# A helical minibinder on a MoaD/ThiS family protein

The binder covers a patch of the target where strands and loops meet: a mostly nonpolar surface, bordered by exposed backbone and polar side chains. The target is a MoaD/ThiS family protein from Myxococcia, and the binder is an 87-residue miniprotein that makes contact mainly through its fourth helix.

Target sequence: MCWQTWRTILKVKASFFGPIKRPWPEQSRQLEVGEGCTVEQLLSGLGYSPQDMRRVAVVRNGKRASLGTGLEEGDDLRFVLLAGGG

Starting binder: SMSPASKRELRRRLRRVIERMIRKLRREGFSESVAPARALRERIGALLRRGRDEKAERLVRKLERQVKWFSAPLLEGQIILALVDAQ

Structure prediction before any mutation:
């Protein structure tokens, strides 16, 4: 769904912080996603399992966001490994 | 709200924990996180100036635990979350 060519394309920036699996060697990258894409769908497309996603905090445009949050053009997404136990 | 003495002690705790955090970040090769850590000190200080004493104290306590137990790679991300939470 997120990667279909017949939808409006949004440009978002995704950055990964902490000792977390990363989809590429650099810390951040611009991505193109389809209109209606959620954070969860983006992460799934990058190879993250549901278990991986439970260990990650999402910061969107400087605010905490949920996996169900819909992406918008120009979004700045930061993915941070949650610190267990505290 | 906190007494003036308690606020002075909390400011001292904040200064100390950020200094410890920065030393750990530098020692472990995470110098890019030093500026965010300094920004965190300022943002928590601003909470205290605005009378948000209980929130500031909770954040400082959390940072004290995190700096004690976490390596720099984990702290890198926790600084980002703390900056968000200190708004």
């Amino acid at each position: 769904m997120c990667w279909q060519t017949w939808r409006t394309i949004l440009k978002v920036k995704a950055s990964f912080f902490g000792p977390i699996k990363r989809p590429w060697p650099e810390q951040s990258r611009q991505l193109e996603v389809g209109e209606g894409c959620t954070v969860e769908q983006l992460l799934s497309g990058l190879g993250y399992s549901p278990q991986d996603m439970r260990r990650v905090a999402v910061v969107r445009n400087g605010k905490r966001a949920s996996l169900g949050t819909g992406l918008e053009e120009g979004d700045d997404l930061r993915f941070v490994l949650l610190a267990g136990g505290g | 709200s906190m007494s003036p003495a308690s606020k002075r002690e909390l400011r001292r705790r904040l200064r100390r924990v950020i200094e410890r955090m920065i030393r750990k970040l530098r020692r472990e090769g995470f110098s890019e996180s030093v500026a965010p850590a300094r920004a965190l000190r300022e943002r928590i200080g601003a909470l205290l100036r605005r009378g948000r004493d209980e929130k500031a104290e909770r954040l400082v306590r959390k940072l004290e635990r995190q700096v004690k137990w976490f390596s720099a790679p984990l702290l890198e991300g926790q600084i980002i979350l703390a900056l968000v939470d200190a708004q």

Structures and binding outcomes here are all predictions, with no measured affinities behind them. Each step alters the baseline, the best design so far, and is compared with it.

## Step 1: leucine in place of Glu76

Leucine in place of the binder's Glu76 is predicted to be strongly deleterious. The glutamate, in helix 4, rests on the target's Phe17 and hydrogen-bonds to the Gly18 backbone and Gln27. Leucine cannot make such bonds, which may explain why the variant has no reliable bound structure. The starting design remains the baseline.

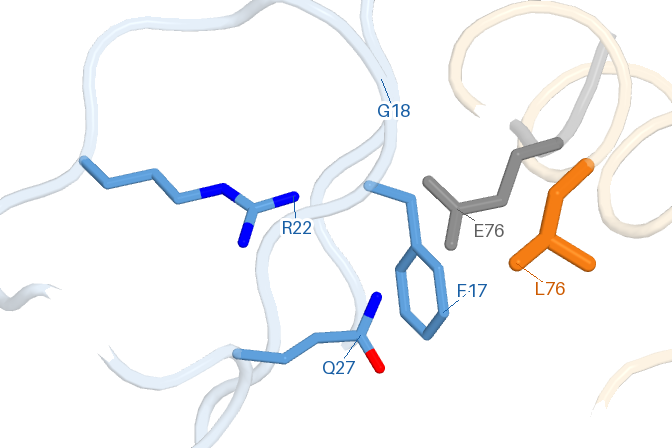
Leucine in place of Glu76 near the target's Phe17, Gly18 and Gln27, with the old side chain gray, the new one orange and target residues blue. Each close-up shows one of several predicted models, with close polar atoms joined by dashes; the text goes by what most predictions agree on, which may be fewer bonds.

## Step 2: methionine in place of Leu74, glutamate in place of Gln78, isoleucine in place of Val84

These helix 4 changes are together predicted to be deleterious and are dropped. Met74 keeps the target's Pro19 but loses Ala83. Glu78 only grazes the target's Leu81 and Ala83, lacking the amide donor with which glutamine bonded to the Leu81 backbone. Ile84 stays on the target's Val59 and trades Lys63 for Gly62. No single change can be blamed.

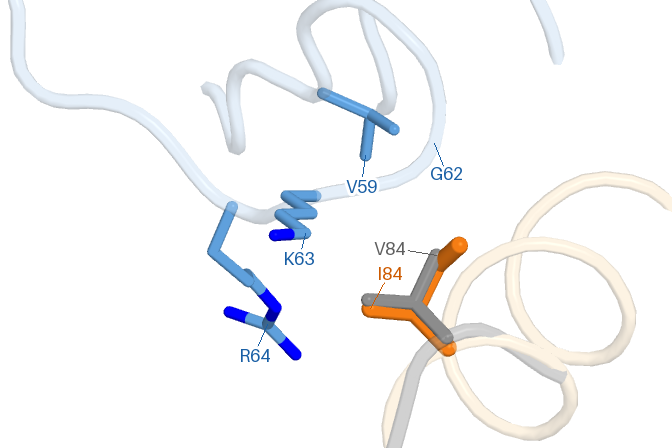
Isoleucine in place of Val84, with the target's Val59, Gly62, Lys63 and Arg64.

## Step 3: serine in place of Glu76, leucine in place of Gln87

The pair is predicted to be strongly deleterious, so neither stays. Serine still bonds to the target's Gly18 backbone but seems too short for Phe17 and Gln27. At the binder's tip, Leu87 gives up a hydrogen bond to the target's Gly62 backbone. Elsewhere the binder's Glu32 and Ile80 gain contacts while its Phe70, Gln78 and Leu81 lose some, suggesting a shifted fit.

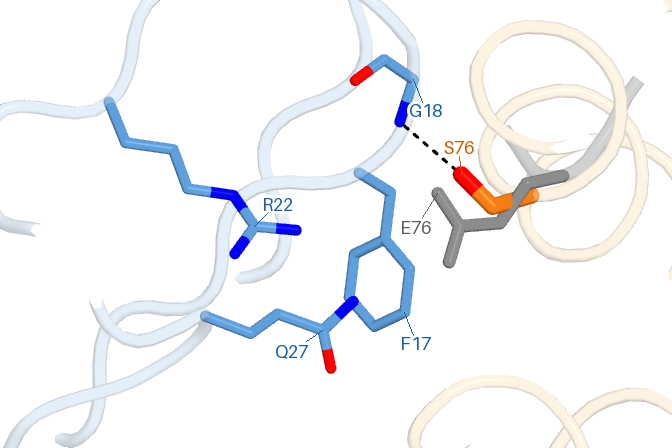
Serine in place of Glu76, with the target's Phe17, Gly18, Arg22 and Gln27.

## Step 4: glutamine in place of Glu76, threonine in place of Asp85

A strongly deleterious effect is predicted, and the baseline stands. Gln76 retains the target's Phe17 and Gln27 but loses the Gly18 backbone bond. Thr85, late in helix 4, has no lasting contact where aspartate formed a salt bridge with the target's Arg64. Each change removes a negative charge, and either could be costly.

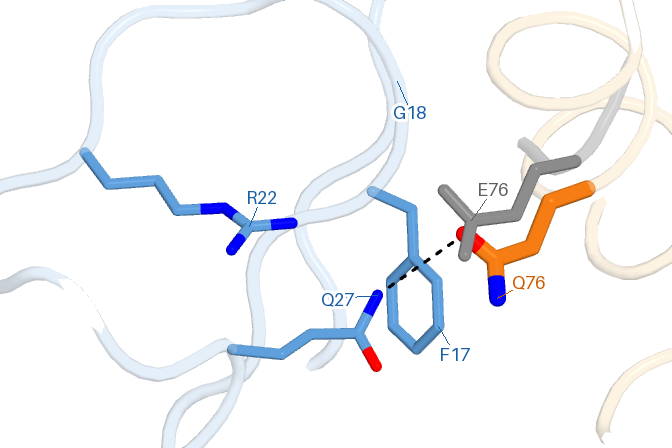
Glutamine in place of Glu76, with the target's Phe17, Gly18, Arg22 and Gln27.

## Step 5: phenylalanine in place of Gln87

This change to the binder's terminal residue is predicted to be deleterious and is set aside. Glutamine hydrogen-bonds to the target's Gly62 backbone, whereas the ring finds no stable partner. Exposed backbone probably suits a polar side chain better.

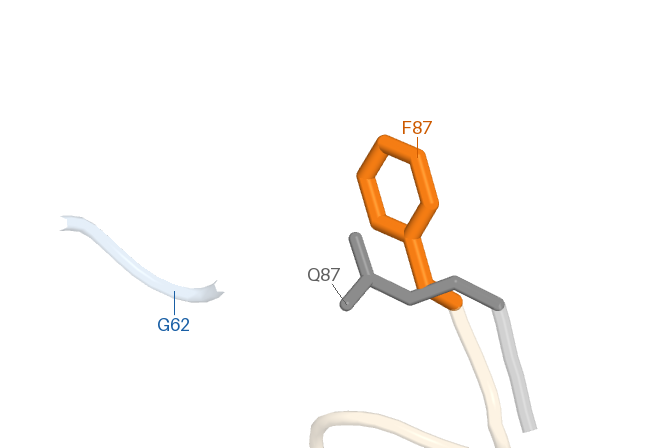
Phenylalanine in place of Gln87, with the target's Gly62.

## Step 6: tryptophan in place of Gln78, leucine in place of Ile80, glutamine in place of Val84

The combination is predicted to be strongly deleterious and is discarded. In the baseline, Gln78 bonds to the target's Leu81 backbone, Ile80 lies against its Phe17, and Val84 meets its Val59 and Lys63. Altering bulk, branching and polarity along the helix at once leaves no dependable pose from which to separate the effects.

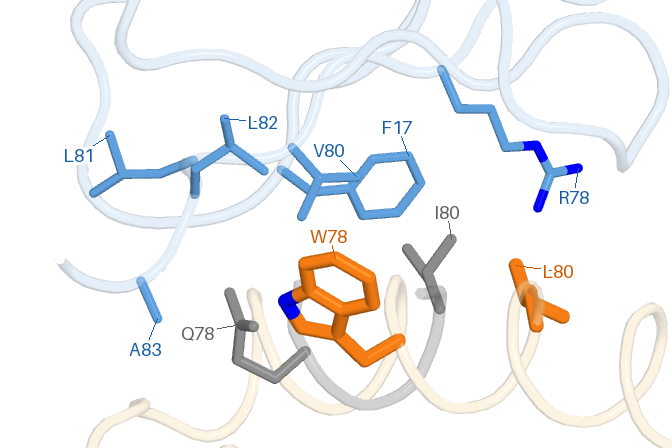
Tryptophan in place of Gln78 and leucine in place of Ile80, with the target's Phe17, Arg78, Val80, Leu81 and Ala83.

## Step 7: methionine in place of Gln87

Methionine here is predicted to be deleterious, so glutamine stays. Like phenylalanine, it loses the bond to the target's Gly62 without settling elsewhere. The binder's Phe70, Gln78 and Val84 also lose contacts, so the terminal hydrogen bond may help seat the helix.

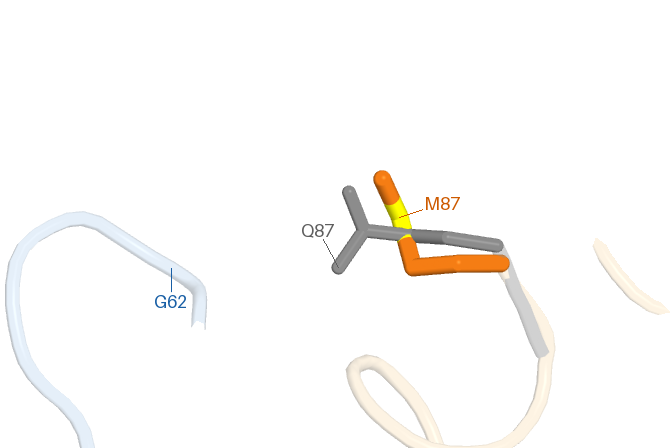
Methionine in place of Gln87, with the target's Gly62.

## Step 8: phenylalanine in place of Glu76, serine in place of Gly77

Together these are predicted to be strongly deleterious and are not kept. No convincing complex emerges. Phenylalanine removes the hydrogen bonding at position 76, while serine adds a side chain where glycine lightly touches the target's Phe17 and Val80. Lost polarity, crowding or both could be responsible.

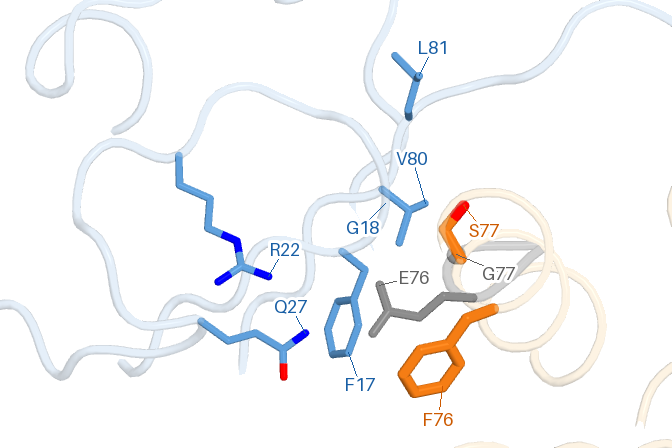
Serine in place of Gly77 and phenylalanine in place of Glu76, with the target's Phe17, Gly18, Gln27, Val80 and Leu81.

## Step 9: glycine in place of Ile80

Alone, this change is predicted to be strongly deleterious, and isoleucine remains. The binder's Ile80 covers the target's Phe17, a strand residue; with glycine, the binder cannot be placed reliably. Glycine both removes nonpolar packing and tends to loosen helices, and either may contribute.

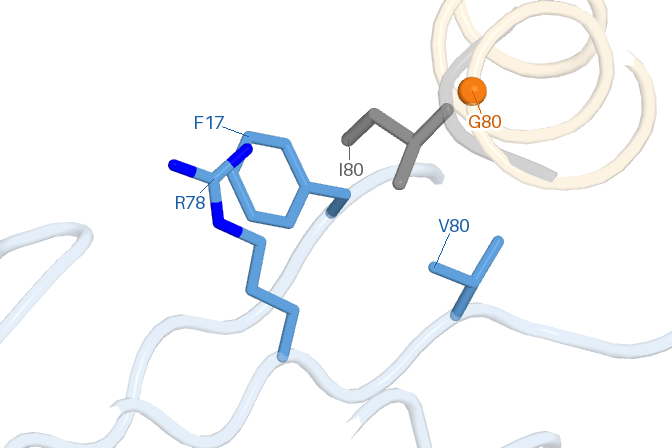
Glycine in place of Ile80, with the target's Phe17, Arg78 and Val80.

## Step 10: phenylalanine in place of Pro73

Phenylalanine at the start of helix 4 is predicted to be beneficial and enters the baseline. Proline only brushes the target's Gly18 and Pro19, whereas the new ring lies against both. The likely gain is fuller coverage of this loop by a side chain with more reach.

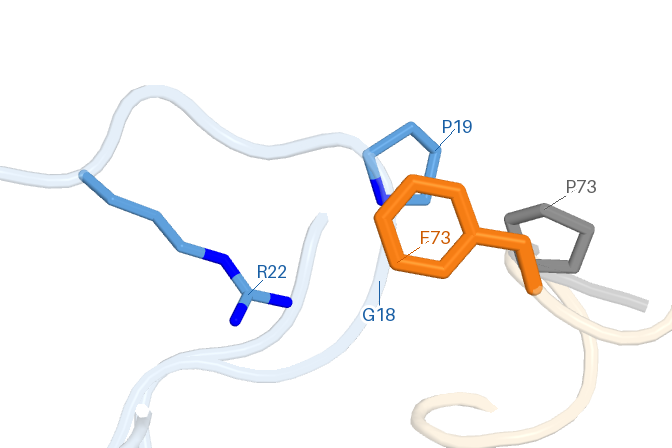
Phenylalanine in place of Pro73, with the target's Gly18, Pro19 and Arg22.

## Step 11: arginine in place of Phe70, tryptophan in place of Phe73, alanine in place of Ile80

The prediction for this set is strongly deleterious, and the step 10 baseline holds. Trp73 keeps the loop packing and adds a bond to the target's Gly18 backbone. However, Arg70, just before helix 4, merely skims the Ala83 that phenylalanine rested on, and Ala80 loses the target's Phe17. These losses plausibly dominate, in line with step 9.

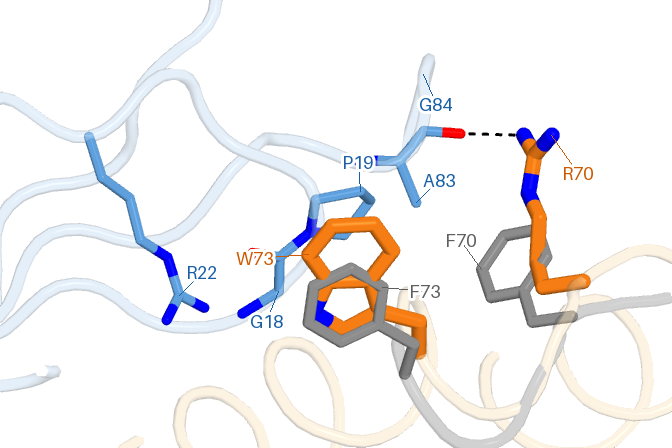
Tryptophan in place of Phe73 and arginine in place of Phe70, with the target's Gly18, Pro19, Ala83 and Gly84.

## Step 12: tryptophan in place of Leu74, tryptophan in place of Glu76, phenylalanine in place of Gln78

These aromatic changes are predicted to be deleterious and are dropped. Trp74 extends its contacts to the target's Leu81 and Leu82, Trp76 lies on Phe17 and Gln27, and Phe78 meets Ala83. The hydrogen bonds from positions 76 and 78 disappear. Added packing may partly compensate, since earlier variants lacking Glu76 fare worse against their baseline.

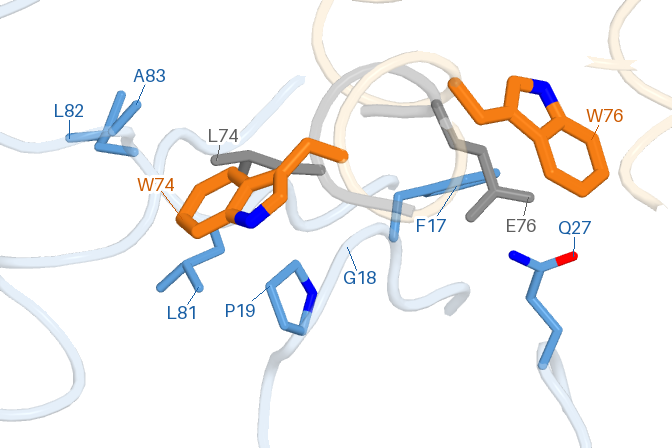
Tryptophan in place of Leu74 and of Glu76, with the target's Phe17, Pro19, Gln27, Leu81, Leu82 and Ala83.

## Step 13: methionine in place of Leu81

This change in the binder's helix 4 is predicted to be strongly deleterious, so leucine stays. Methionine keeps the target's Ala57 and Val80 and also reaches Val59 and Arg64. Yet the binder's Phe70 and Leu74 leave the target's Ala83, and Gln78 loses its backbone bond. The longer side chain may improve local contact while displacing the helix.

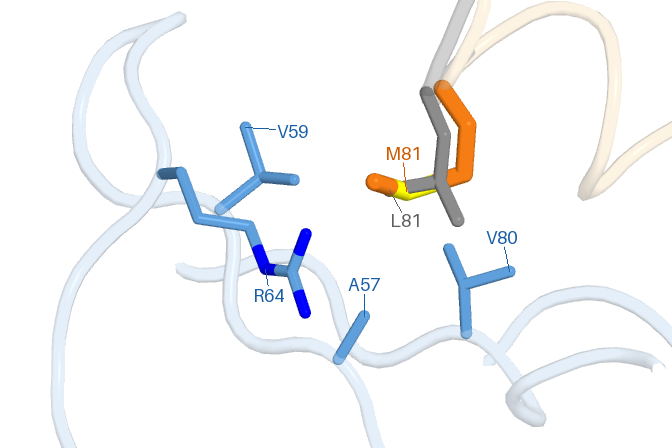
Methionine in place of the binder's Leu81, with the target's Ala57, Val59, Arg64 and Val80.

## Step 14: glutamate in place of Gly77, glutamate in place of Asp85

Predicted to be strongly deleterious, this pair is discarded. There is no trustworthy pose. Glu77 would push a charge toward the target's nonpolar Phe17 and Val80, while Glu85 keeps the charge that pairs with its Arg64. Position 77 is the likelier cause, though it is not tested alone.

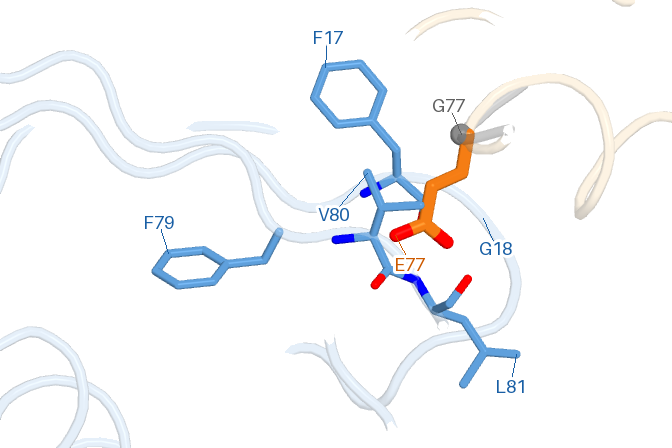
Glutamate in place of Gly77, laid onto the earlier design's pose, with the target's Phe17, Gly18, Val80 and Leu81.

## Step 15: leucine in place of Phe73, glutamine in place of Leu74

These changes are predicted to be beneficial and both join the baseline. Leu73 still covers the target's Gly18 and Pro19, so a ring appears unnecessary. Gln74 keeps Pro19 but releases Ala83. The binder's Ile80 gains the target's Val80, while Gln78 loses its backbone bond. These mixed contacts do not clearly explain the gain.

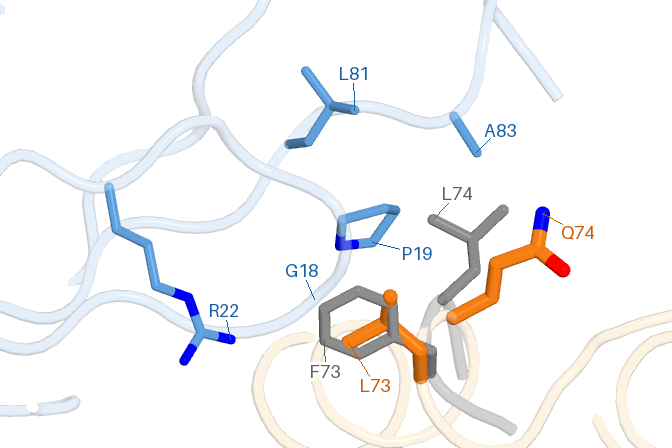
Leucine in place of Phe73 and glutamine in place of Leu74, with the target's Gly18, Pro19, Leu81 and Ala83.

## Step 16: arginine in place of Ala39, glutamate in place of Leu73, methionine in place of Gln74

A beneficial effect is predicted, and all three carry forward. Position 39, in helix 2, has no persistent target contact before or after. Glu73 maintains packing on the target's Gly18 and Pro19, and Met74 spreads from Pro19 to the target's Leu81 and Ala83. Gln78 regains its backbone bond, although Glu76 loses its Gly18 bond and a salt bridge to the target's Arg22. Broader packing may help, but methionine also appears in the deleterious step 2 and cannot take sole credit.

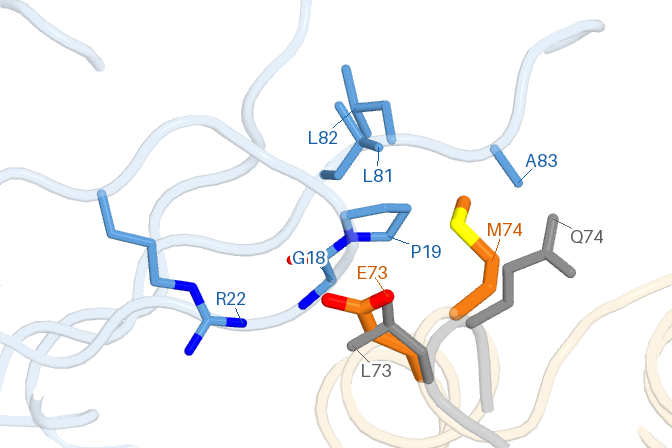
Glutamate in place of Leu73 and methionine in place of Gln74, with the target's Gly18, Pro19, Arg22, Leu81 and Ala83.

## Step 17: phenylalanine in place of Val84

This change is predicted to be strongly deleterious, leaving the baseline unchanged. Valine fits against the target's Val59 and Lys63, whereas the variant has no credible bound arrangement. The ring is probably too large for that space.

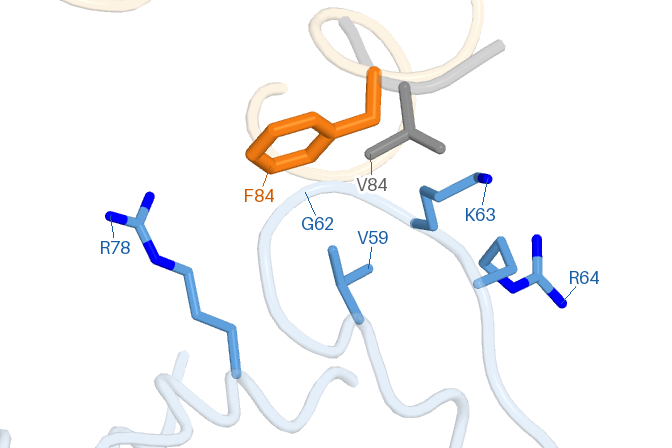
Phenylalanine in place of Val84, with the target's Val59, Gly62, Lys63, Arg64 and Arg78.

## The resulting design

The best design comes from step 16, with a confidently modelled interface and a large predicted improvement over the start. It carries arginine in place of Ala39, glutamate in place of Pro73 and methionine in place of Leu74.

Final binder: SMSPASKRELRRRLRRVIERMIRKLRREGFSESVAPARRLRERIGALLRRGRDEKAERLVRKLERQVKWFSAEMLEGQIILALVDAQ

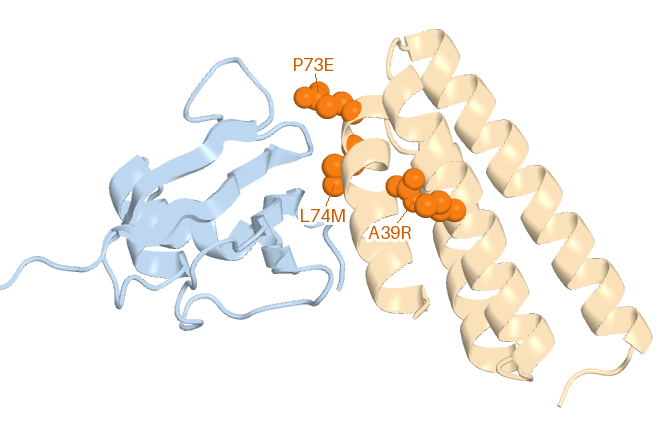
The final complex, with the target pale blue, the binder pale orange and side chains that differ from the start as orange spheres.

## What this target wants from a binder

The predictions favor a helix with closely fitted nonpolar side chains: Ile80 on the target's Phe17, Leu81 on its Ala57 and Val80, and Val84 on its Val59 and Lys63. They disfavor stripping position 80, lengthening 81 or placing a ring at 84. Gly77 probably needs to stay small, and Phe70 to remain against the target's Ala83, though both are changed only in combinations.

Around this core, the predictions favor polar partners: Glu76 for the target's Gln27 and Gln87 for its Gly62 backbone. With less direct evidence, they support Asp85 for the target's Arg64 and Gln78 for its Leu81 backbone. Nonpolar replacements at 76 and 87 are best avoided.

Positions 73 and 74 allow the most variety. Aromatic, aliphatic and acidic side chains at 73 all appear in improved designs, each covering the target's Gly18 and Pro19, while Met74 spans its Pro19, Leu81 and Ala83. The predictions favor filling out this end of the helix while preserving the fit of the rest.